# Designing an antibody Fv against alsin

The target is human alsin (ALS2).

Target sequence: GYIASLHELATTERRFYSKLSDIKSQILRPLLSLENLGTTTTVQLLQEVASRFSKLCYLIGQHGASLSSFLHGVKEARSLVILKHSSLFLDSYTEYCTSITNFLVMGGFQLLAKPAIDFLNKNQELLQDLSEVNDENTQLMEILNTLFFLPIRRLHNYAKVLLKLATCFEVASPEYQKLQDSSSCYECLALHLGRK

Starting Fv, with its heavy chain (HC) and light chain (LC) each numbered sequentially: VH: EVQLVESGAEVKKPGSSVKVSCKASGGTFSDYAISWVRQAPGQGPEWMGGIIPIFDTAEYAPKFQGRVTITADDFAGTVYMELSSLRSEDTAMYYCARESYWGDYFDYWGKGTTVTVSS VL: QSVLTQPPSVSAAPGQKVTISCSGSSSNIGDNYVSWYQQLPGTAPKLLIYDNNKRPSGIPDRFSGSKSGTSATLGITGLQTGDEANYYCGTWDSSLSAGYVFGGGTKLTVL

Predicted complex (target, then binder):
């Protein structure tokens, strides 16, 4: 029912946050701490990716914490942040995906300087674990692409959970309509960003 | 450019409460963590706690747990800090500060507002 | 007493170099990134260094930061009279109900 769907959202949000937090702390921050990453243009594009990734990671972490507090008090659906502030979440996902796409189109991780490439190679096992790529023969660049596009999968999950929450209300109710409309927005964005 | 603006200076008696507000100029800050940091005369800054207005979830430093309440009015775009059971050692400059998404540091600070506690 | 320990004052002549230390523990400086803040007389603190050694846009390269173990250091070269200020280190503390902690500050006097 309604409470079970909120528990699902909270649990999966904490797991997703944990993964993004590990990517930021173990890969992005150490990588960007290196003195020589590459050309000015490549570094600027990677910094934009990191900035947008950090905002997304932060919002998801705070959303997970808010849901835990929310479940203790059992709040109305209209207080749910992915519904109330959906444009913030949708824009944050769009901005992130645009940044990683721009970086990859311009050559991406292949254009990083040797110290950065060496860092990524040294951490290939961690990258593979975080990306959940099972084939140990998978190339580093494919692992990195899979890893940095994980957020698109989360949008589908938001759409599914919002639709499950909607089924707890009468079809004619304002709550049902708001939840279904929001679910459609998240699904539409996920499909749009997936084509990129 | 974002600027943070605190409400005006206050003079209070011991045992009373004070409520200070913070609002952004030139943009919104509803999706950023907004912290309250105080600085007693001649001393270093001291983090009191913070809130992200859209999530309405506050964190507090252990020293202030039980005496400080941080809230937000997300429609007004305003964050509030209320400190109760005031003592003379609460005399300080009170700042709001915006936390960066990248790391745990404060990239924008208000000008601060003075709270004076005296008999 | 501040969780992070800084010398109360340092001084040097214009054009010289100074360093300001910040000492903590494994739960703060050891495990977390260090930031430095400059507070000019009568003003609010301003971010000077983040992520141990990175400068925000607009901060000149004569300001530098480093971290080793549970200690952090702010370096200032080519001292100018306008650098006369209080300097604070700050970092997150992972222990207990963790929060952000600041050093007690170091007053820089440019003689």
């Amino acid at each position: 029912g309604y409470i079970a769907s909120l528990h699902e959202l909270a649990t999966t949000e904490r797991r997703f946050y944990s993964k993004l937090s590990d990517i930021k702390s173990q890969i992005l921050r150490p990588l960007l701490s290196l003195e020589n990453l590459g050309t000015t243009t490549t570094v600027q594009l990677l910094q934009e990716v990191a900035s947008r990734f950090s905002k997304l990671c932060y919002l998801i972490g705070q959303h997970g914490a808010s849901l835990s507090s929310f479940l203790h008090g059992v709040k109305e659906a209209r207080s749910l942040v992915i519904l109330k502030h959906s444009s913030l979440f949708l824009d944050s996902y769009t901005e992130y995906c645009t940044s990683i796409t721009n970086f990859l189109v311009m050559g991406g991780f292949q254009l990083l300087a040797k110290p950065a490439i060496d860092f990524l190679n040294k951490n290939q096992e961690l990258l593979q674990d975080l990306s959940e790529v099972n084939d140990e023969n998978t190339q580093l660049m494919e692992i990195l692409n899979t890893l940095f596009f994980l957020p698109i999968r989360r949008l589908h999950n938001y759409a599914k959970v919002l639709l499950k929450l909607a089924t707890c209300f009468e079809v004619a109710s304002p709550e049902y309509q708001k939840l279904q409309d929001s679910s459609s927005c998240y699904e539409c964005l996920a499909l749009h960003l997936g084509r990129k | 450019e974002v600027q943070l603006v605190e409400s005006g200076a206050e003079v209070k008696k011991p045992g009373s409460s004070v409520k200070v507000s913070c609002k952004a100029s030139g943009g919104t800050f509803s999706d950023y963590a907004i912290s309250w940091v105080r600085q007693a005369p001649g001393q270093g800054p001291e983090w009191m706690g913070g809130i992200i207005p859209i999530f309405d979830t506050a964190e507090y430093a252990p020293k202030f747990q039980g005496r400080v309440t941080i809230t937000a009015d997300d429609f007004a775009g305003t964050v509030y800090m209320e400190l109760s059971s005031l003592r003379s050692e609460d005399t300080a400059m009170y700042y709001c500060a915006r936390e960066s998404y990248w790391g745990d540091y404060f990239d924008y600070w208000g000008k601060g507002t003075t709270v004076t506690v005296s008999s | 007493q501040s969780v992070l320990t800084q010398p109360p004052s340092v001084s040097a002549a214009p054009g010289q170099k100074v360093t300001i230390s910040c000492s903590g523990s494994s739960s703060n400086i050891g495990d977390n990134y260090v930031s430095w803040y400059q507070q000019l007389p009568g003003t609010a603190p301003k971010l000077l260094i983040y992520d141990n050694n990175k400068r925000p846009s607009g901060i000149p390269d004569r300001f530098s930061g480093s971290k080793s173990g549970t200690s952090a250091t702010l370096g200032i070269t080519g001292l100018q009279t306008g650098d006369e200020a209080n300097y604070y280190c700050g970092t997150w503390d992972s222990s207990l109900s963790a929060g952000y902690v600041f050093g007690g500050g170091t007053k820089l006097t440019v003689l």

All structures and binding outcomes here come from computational prediction and have not been measured.

## 1. HC E59R

Problem: HC Glu59, in CDR-H2, makes no lasting contact with the target. What does reversing its charge do?

Solution: The mutant is a better predicted binder and becomes the working design. Arg59 has no steady partner either, so contacts do not explain the gain, though a longer-range electrostatic effect is possible.

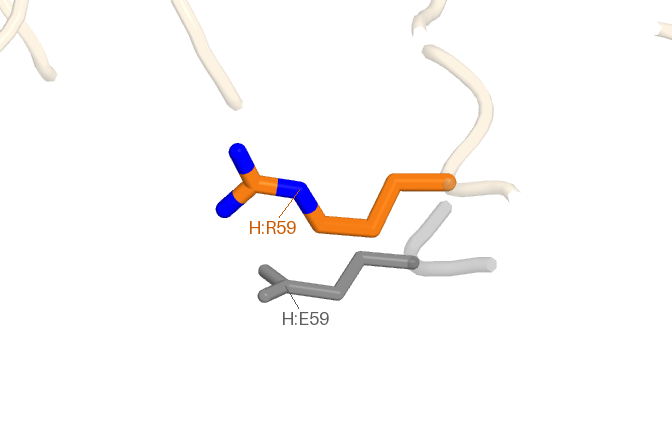
HC E59R, with the old side chain gray and the new one orange; target residues, blue in close-ups, are too distant to appear here. Throughout, dashed lines are the polar contacts of just the one model drawn; the text follows the consensus of the predictions, so the two can differ.

## 2. HC D56G and R59E

Problem: Neither HC Asp56 nor HC Arg59, both in CDR-H2, engages the target. What if the first becomes glycine and the second returns to glutamate?

Solution: Predicted binding is about the same, and the working design stands. Gly56 grazes target Glu76 and Arg78, while Glu59 finds no partner. Since glutamate was the poorer choice in mutant 1, the changes may offset each other.

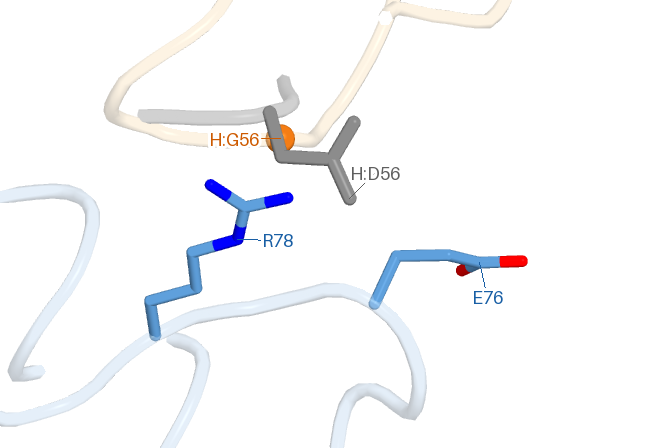
HC D56G with target Glu76 and Arg78.

## 3. HC S30R, I54L and D56G

Problem: HC Ile54, in CDR-H2, rests against target His85, while HC Ser30, in CDR-H1, and HC Asp56 have no stable contacts. How does changing all three turn out?

Solution: The mutant ranks far lower and is dropped. It has no reliably modelled position on the target, so contacts cannot show which change is responsible.

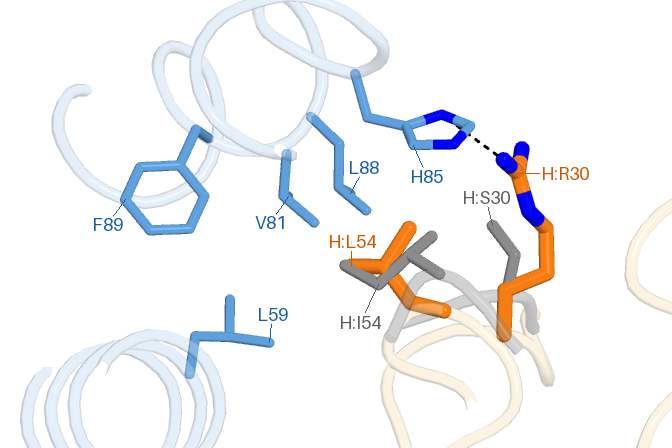
HC I54L and S30R with target Leu59, Val81, His85, Leu88 and Phe89.

## 4. HC S30R and R59K

Problem: HC Ser30 and Arg59 both lack a steady partner. What follows from putting arginine at 30 and lysine at 59?

Solution: The pair is predicted to improve binding, and both changes enter the working design. Arg30 hydrogen-bonds to target His85 and lies against target Leu88, which HC Ile54 now also touches. Lys59 keeps the positive charge without engaging the target. Arg30 is the likelier contributor, since its long side chain offers both a polar tip and a nonpolar stem, but the changes are not tested separately.

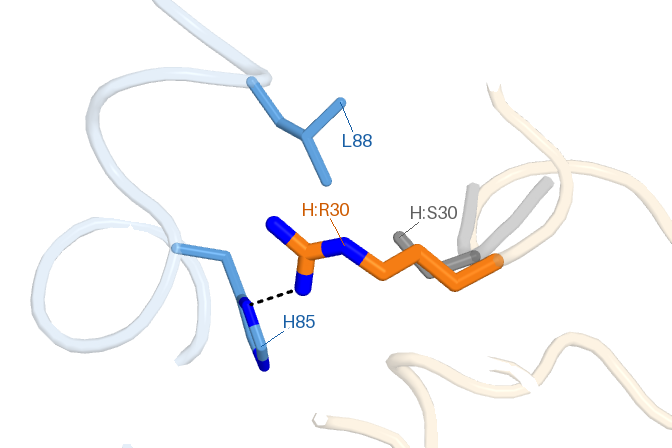
HC S30R with target His85 and Leu88.

## 5. HC R30S and K59N

Problem: HC Arg30 reaches target His85 and Leu88, whereas HC Lys59 has no regular contact. How do two shorter, neutral residues compare?

Solution: The predicted effect is strongly negative, and neither is kept. Ser30 and Asn59 make no lasting contacts. HC Ile54 loses target Leu88, and HC Asp74 stops packing against target His85, although HC Tyr101 and Trp102 gain contacts with target Ser54. Serine is probably too short to take over arginine's role.

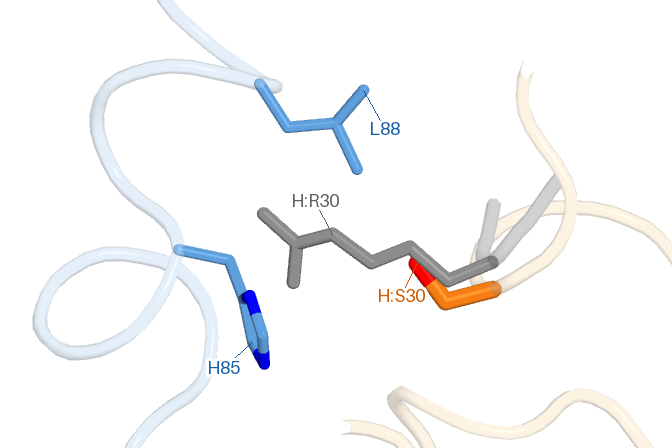
HC R30S with target His85 and Leu88.

## 6. HC R30S and I54L

Problem: HC Ile54 sits against target Val81, His85 and Leu88, sharing the last two with HC Arg30. What happens with its isomer leucine at 54 and serine at 30?

Solution: This is a much poorer predicted binder, so the working design stays. Leu54 meets the same three residues, but Ser30 only brushes Leu88. HC Asp74, in the framework, loses its salt bridge to target Lys84 and its hydrogen bond to His85, and HC Ile52 loses target Tyr58. HC Phe55 gains target Ser66 and Lys75, and HC Phe75 gains Leu88, apparently without making up the loss.

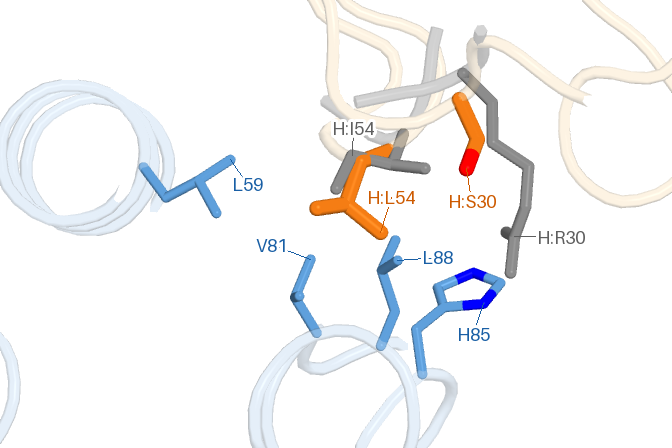
HC I54L and R30S with target Leu59, Val81, His85 and Leu88.

## 7. HC R30S, G50Y and K59E

Problem: Of these HC residues, only Arg30 contacts the target, at His85 and Leu88. What comes of shortening it while adding a ring at 50 and reversing the charge at 59, both in CDR-H2?

Solution: The changes are predicted to impair binding severely and are discarded. None of the new residues holds a target contact, and HC Asp74 loses its bridge to target Lys84 and its packing against His85. Weakening of that patch is a plausible cause, though Tyr50 and Glu59 may contribute.

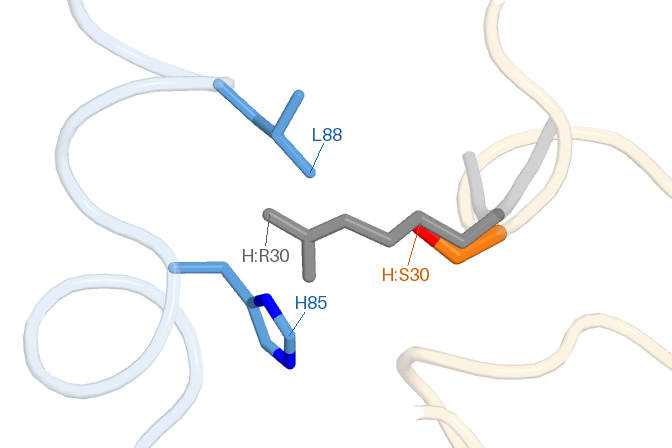
HC R30S beside target His85 and Leu88.

## 8. HC R30S and LC Y100W

Problem: LC Tyr100, in CDR-L3, has no steady target contact. How does a larger ring there fare when serine also replaces HC Arg30, the partner of target His85 and Leu88?

Solution: The mutant ranks much lower and is set aside. Neither new residue engages the target, and the bridge from HC Asp74 to target Lys84 is lost again. With LC position 100 out of contact before and after, removing Arg30 is the simpler explanation.

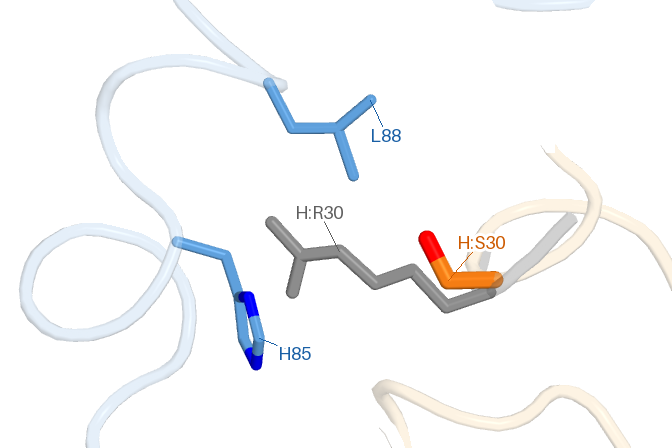
HC R30S, shown with target His85 and Leu88.

## 9. HC D56G

Problem: In the working design, HC Asp56 just grazes target Lys75. What does removing this side chain do on its own?

Solution: The predicted effect is slightly positive, and Gly56 joins the working design. It has no lasting target contact, so any benefit may come from backbone freedom or the loss of a negative charge. Arg30 and Gly56 now coexist without trouble, which casts suspicion on I54L in mutant 3, although that mutant also differs at HC position 59.

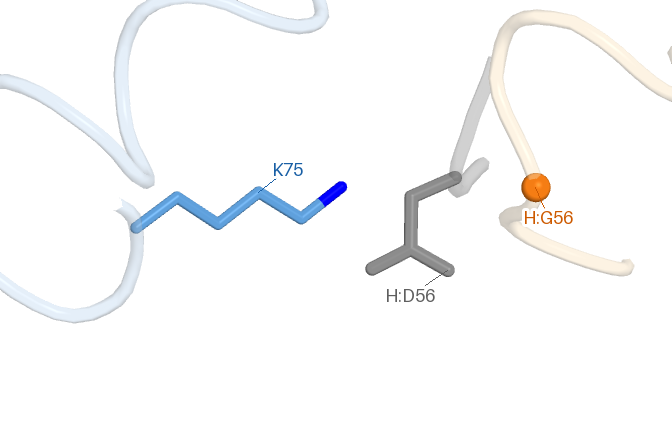
HC D56G with target Lys75.

## 10. HC R30S and G56D, LC K54W

Problem: LC Lys54, in CDR-L2, hydrogen-bonds to the backbone of target Ser33. HC Arg30 contacts target His85 and Leu88, and HC Gly56 has no partner. What if the lysine becomes tryptophan and both HC positions revert?

Solution: A far poorer predicted binder results, and nothing is carried forward. Trp54 only skims target Leu32 and Leu34, while Ser30 and Asp56 make no steady contacts. HC Asp31 loses target Leu88, HC Ile54 loses target Val81, and HC Asp74 loses its bridge to target Lys84. Losses on both chains probably add up.

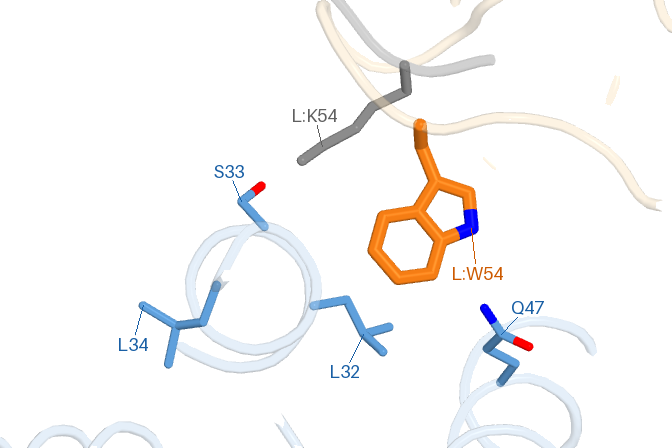
LC K54W with target Leu32, Ser33, Leu34 and Gln47.

## 11. HC R30S and G56D, LC K54R

Problem: The same two HC reversions now accompany arginine in place of LC Lys54, the residue bonded to the backbone of target Ser33. Where does this mutant rank?

Solution: It ranks lower than the working design and is not kept. Arg54 packs against target Leu32, and Ser30 and Asp56 again lack partners. HC Ile54 loses target Val81 and Leu88, and HC Asp74 its packing against target His85, while HC Tyr101 and Trp102 gain contacts with target Ser54. The drop is smaller than in mutant 10, which differs only at LC position 54, suggesting that a flexible, positive side chain suits this helix end better than a bulky ring.

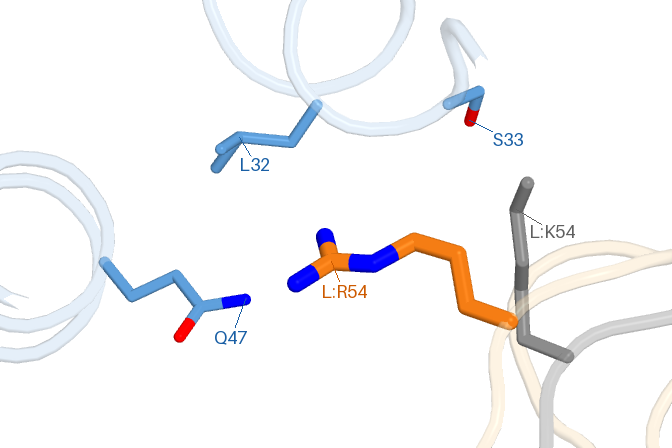
LC K54R with target Leu32, Ser33 and Gln47.

## 12. HC D31E and LC S35N

Problem: HC Asp31, in CDR-H1, forms a salt bridge with target Lys55 and touches target Leu88. LC Ser35, in CDR-L1, has no stable contact. What does lengthening both do?

Solution: The changes are predicted to improve binding, and the working design takes both. Glu31 keeps the bridge and the Leu88 contact, and also packs along Lys55. Its extra methylene may allow a closer fit with the same charge. Asn35 stays out of contact, but an indirect contribution cannot be excluded.

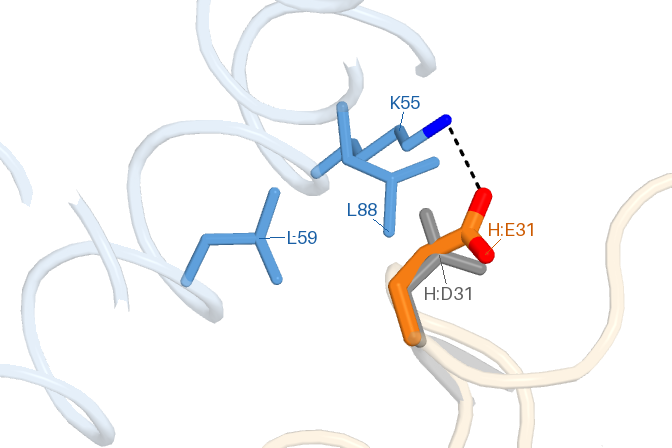
HC D31E with target Lys55, Leu59 and Leu88.

## 13. HC A33L and LC D51Q

Problem: HC Ala33, in CDR-H1, lightly touches target Tyr58, and LC Asp51, in CDR-L2, forms a salt bridge with target Arg29. What is the effect of a larger nonpolar residue at the first and a neutral amide at the second?

Solution: The predicted effect is sharply negative, and the working design is retained. The mutant's placement is too uncertain for contacts to be read. Leucine may crowd Tyr58, and glutamine cannot form a salt bridge, so either or both could be responsible.

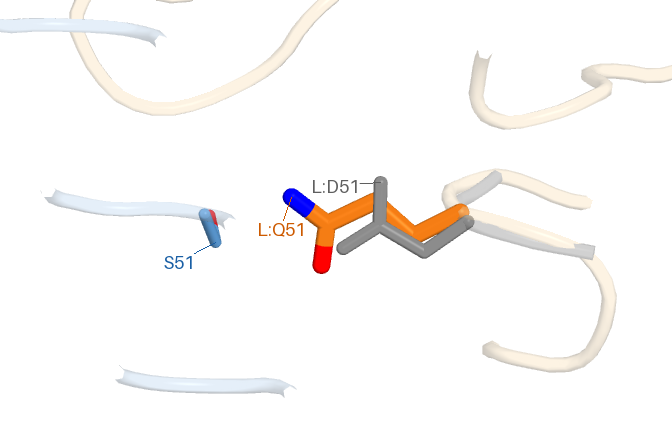
LC D51Q with target Ser51, the old binder superimposed on the new pose.

## 14. HC Y32W and LC D31N

Problem: Neither HC Tyr32, in CDR-H1, nor LC Asp31, in CDR-L1, consistently meets the target. What happens when the ring grows and the charge is removed?

Solution: Predicted binding is essentially unchanged, and neither change is adopted. Both new residues remain out of contact, which may explain the result, although HC Ala33 now packs against target Tyr58.

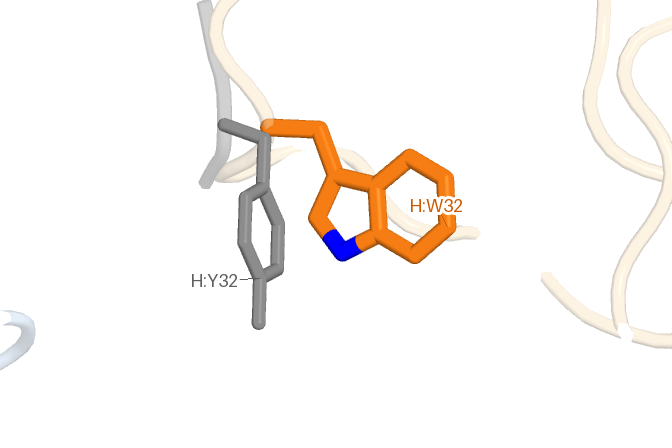
HC Y32W, with no target residue near enough to be drawn.

## The resulting design

Mutant 12 is the best overall and a far better predicted binder than the start, with a confidently modelled interface. Relative to the start, it carries HC S30R, D31E, D56G and E59K, and LC S35N.

Final sequence: VH: EVQLVESGAEVKKPGSSVKVSCKASGGTFREYAISWVRQAPGQGPEWMGGIIPIFGTAKYAPKFQGRVTITADDFAGTVYMELSSLRSEDTAMYYCARESYWGDYFDYWGKGTTVTVSS VL: QSVLTQPPSVSAAPGQKVTISCSGSSSNIGDNYVNWYQQLPGTAPKLLIYDNNKRPSGIPDRFSGSKSGTSATLGITGLQTGDEANYYCGTWDSSLSAGYVFGGGTKLTVL

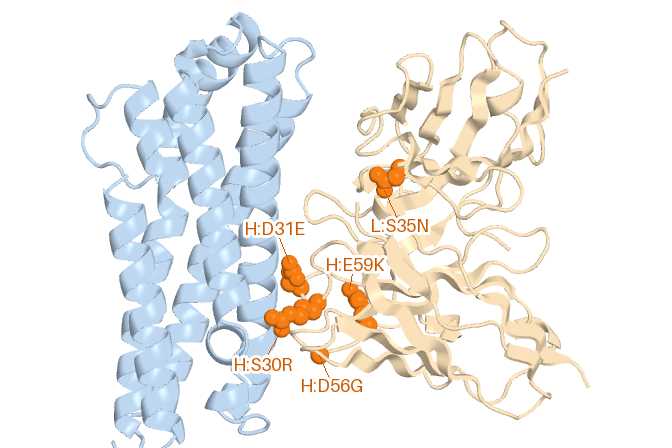
The whole final complex, with the target pale blue, the binder pale orange and the side chains that differ from the start as orange spheres.

## What this target wants from a binder

The predictions favor a well-covered patch around target His85 and Leu88. A long hydrogen-bond donor, arginine, appears to suit HC position 30. Every mutant that returns it to serine ranks lower and loses some contact of HC Asp74, though each carries other changes too. Nonpolar HC Ile54 and Phe75 share this patch, and acidic HC Asp74 pairs with target Lys84.

Large nonpolar and aromatic residues carry much of the remaining modelled interface, although no alternatives to them are tested. HC Ile52 and Phe55 cover target Tyr58, Gln62 and His63 between them. HC Tyr101 lies on target Ser54, Lys55 and Tyr58, HC Trp102 on the target helix from Lys24 to Leu32, and LC Tyr33 on target Arg29.

The favored design also sets acids against target bases, with HC Glu31 facing Lys55 and LC Asp51 facing Arg29, and keeps flexible LC Lys54 by the target backbone at Leu32 and Ser33. Outside direct contact, the predictions lean toward a positive residue at HC 59 and, slightly, glycine at HC 56.

They argue against serine at HC 30, tryptophan at LC 54, the pairing of HC A33L with LC D51Q and, more tentatively, leucine at HC 54.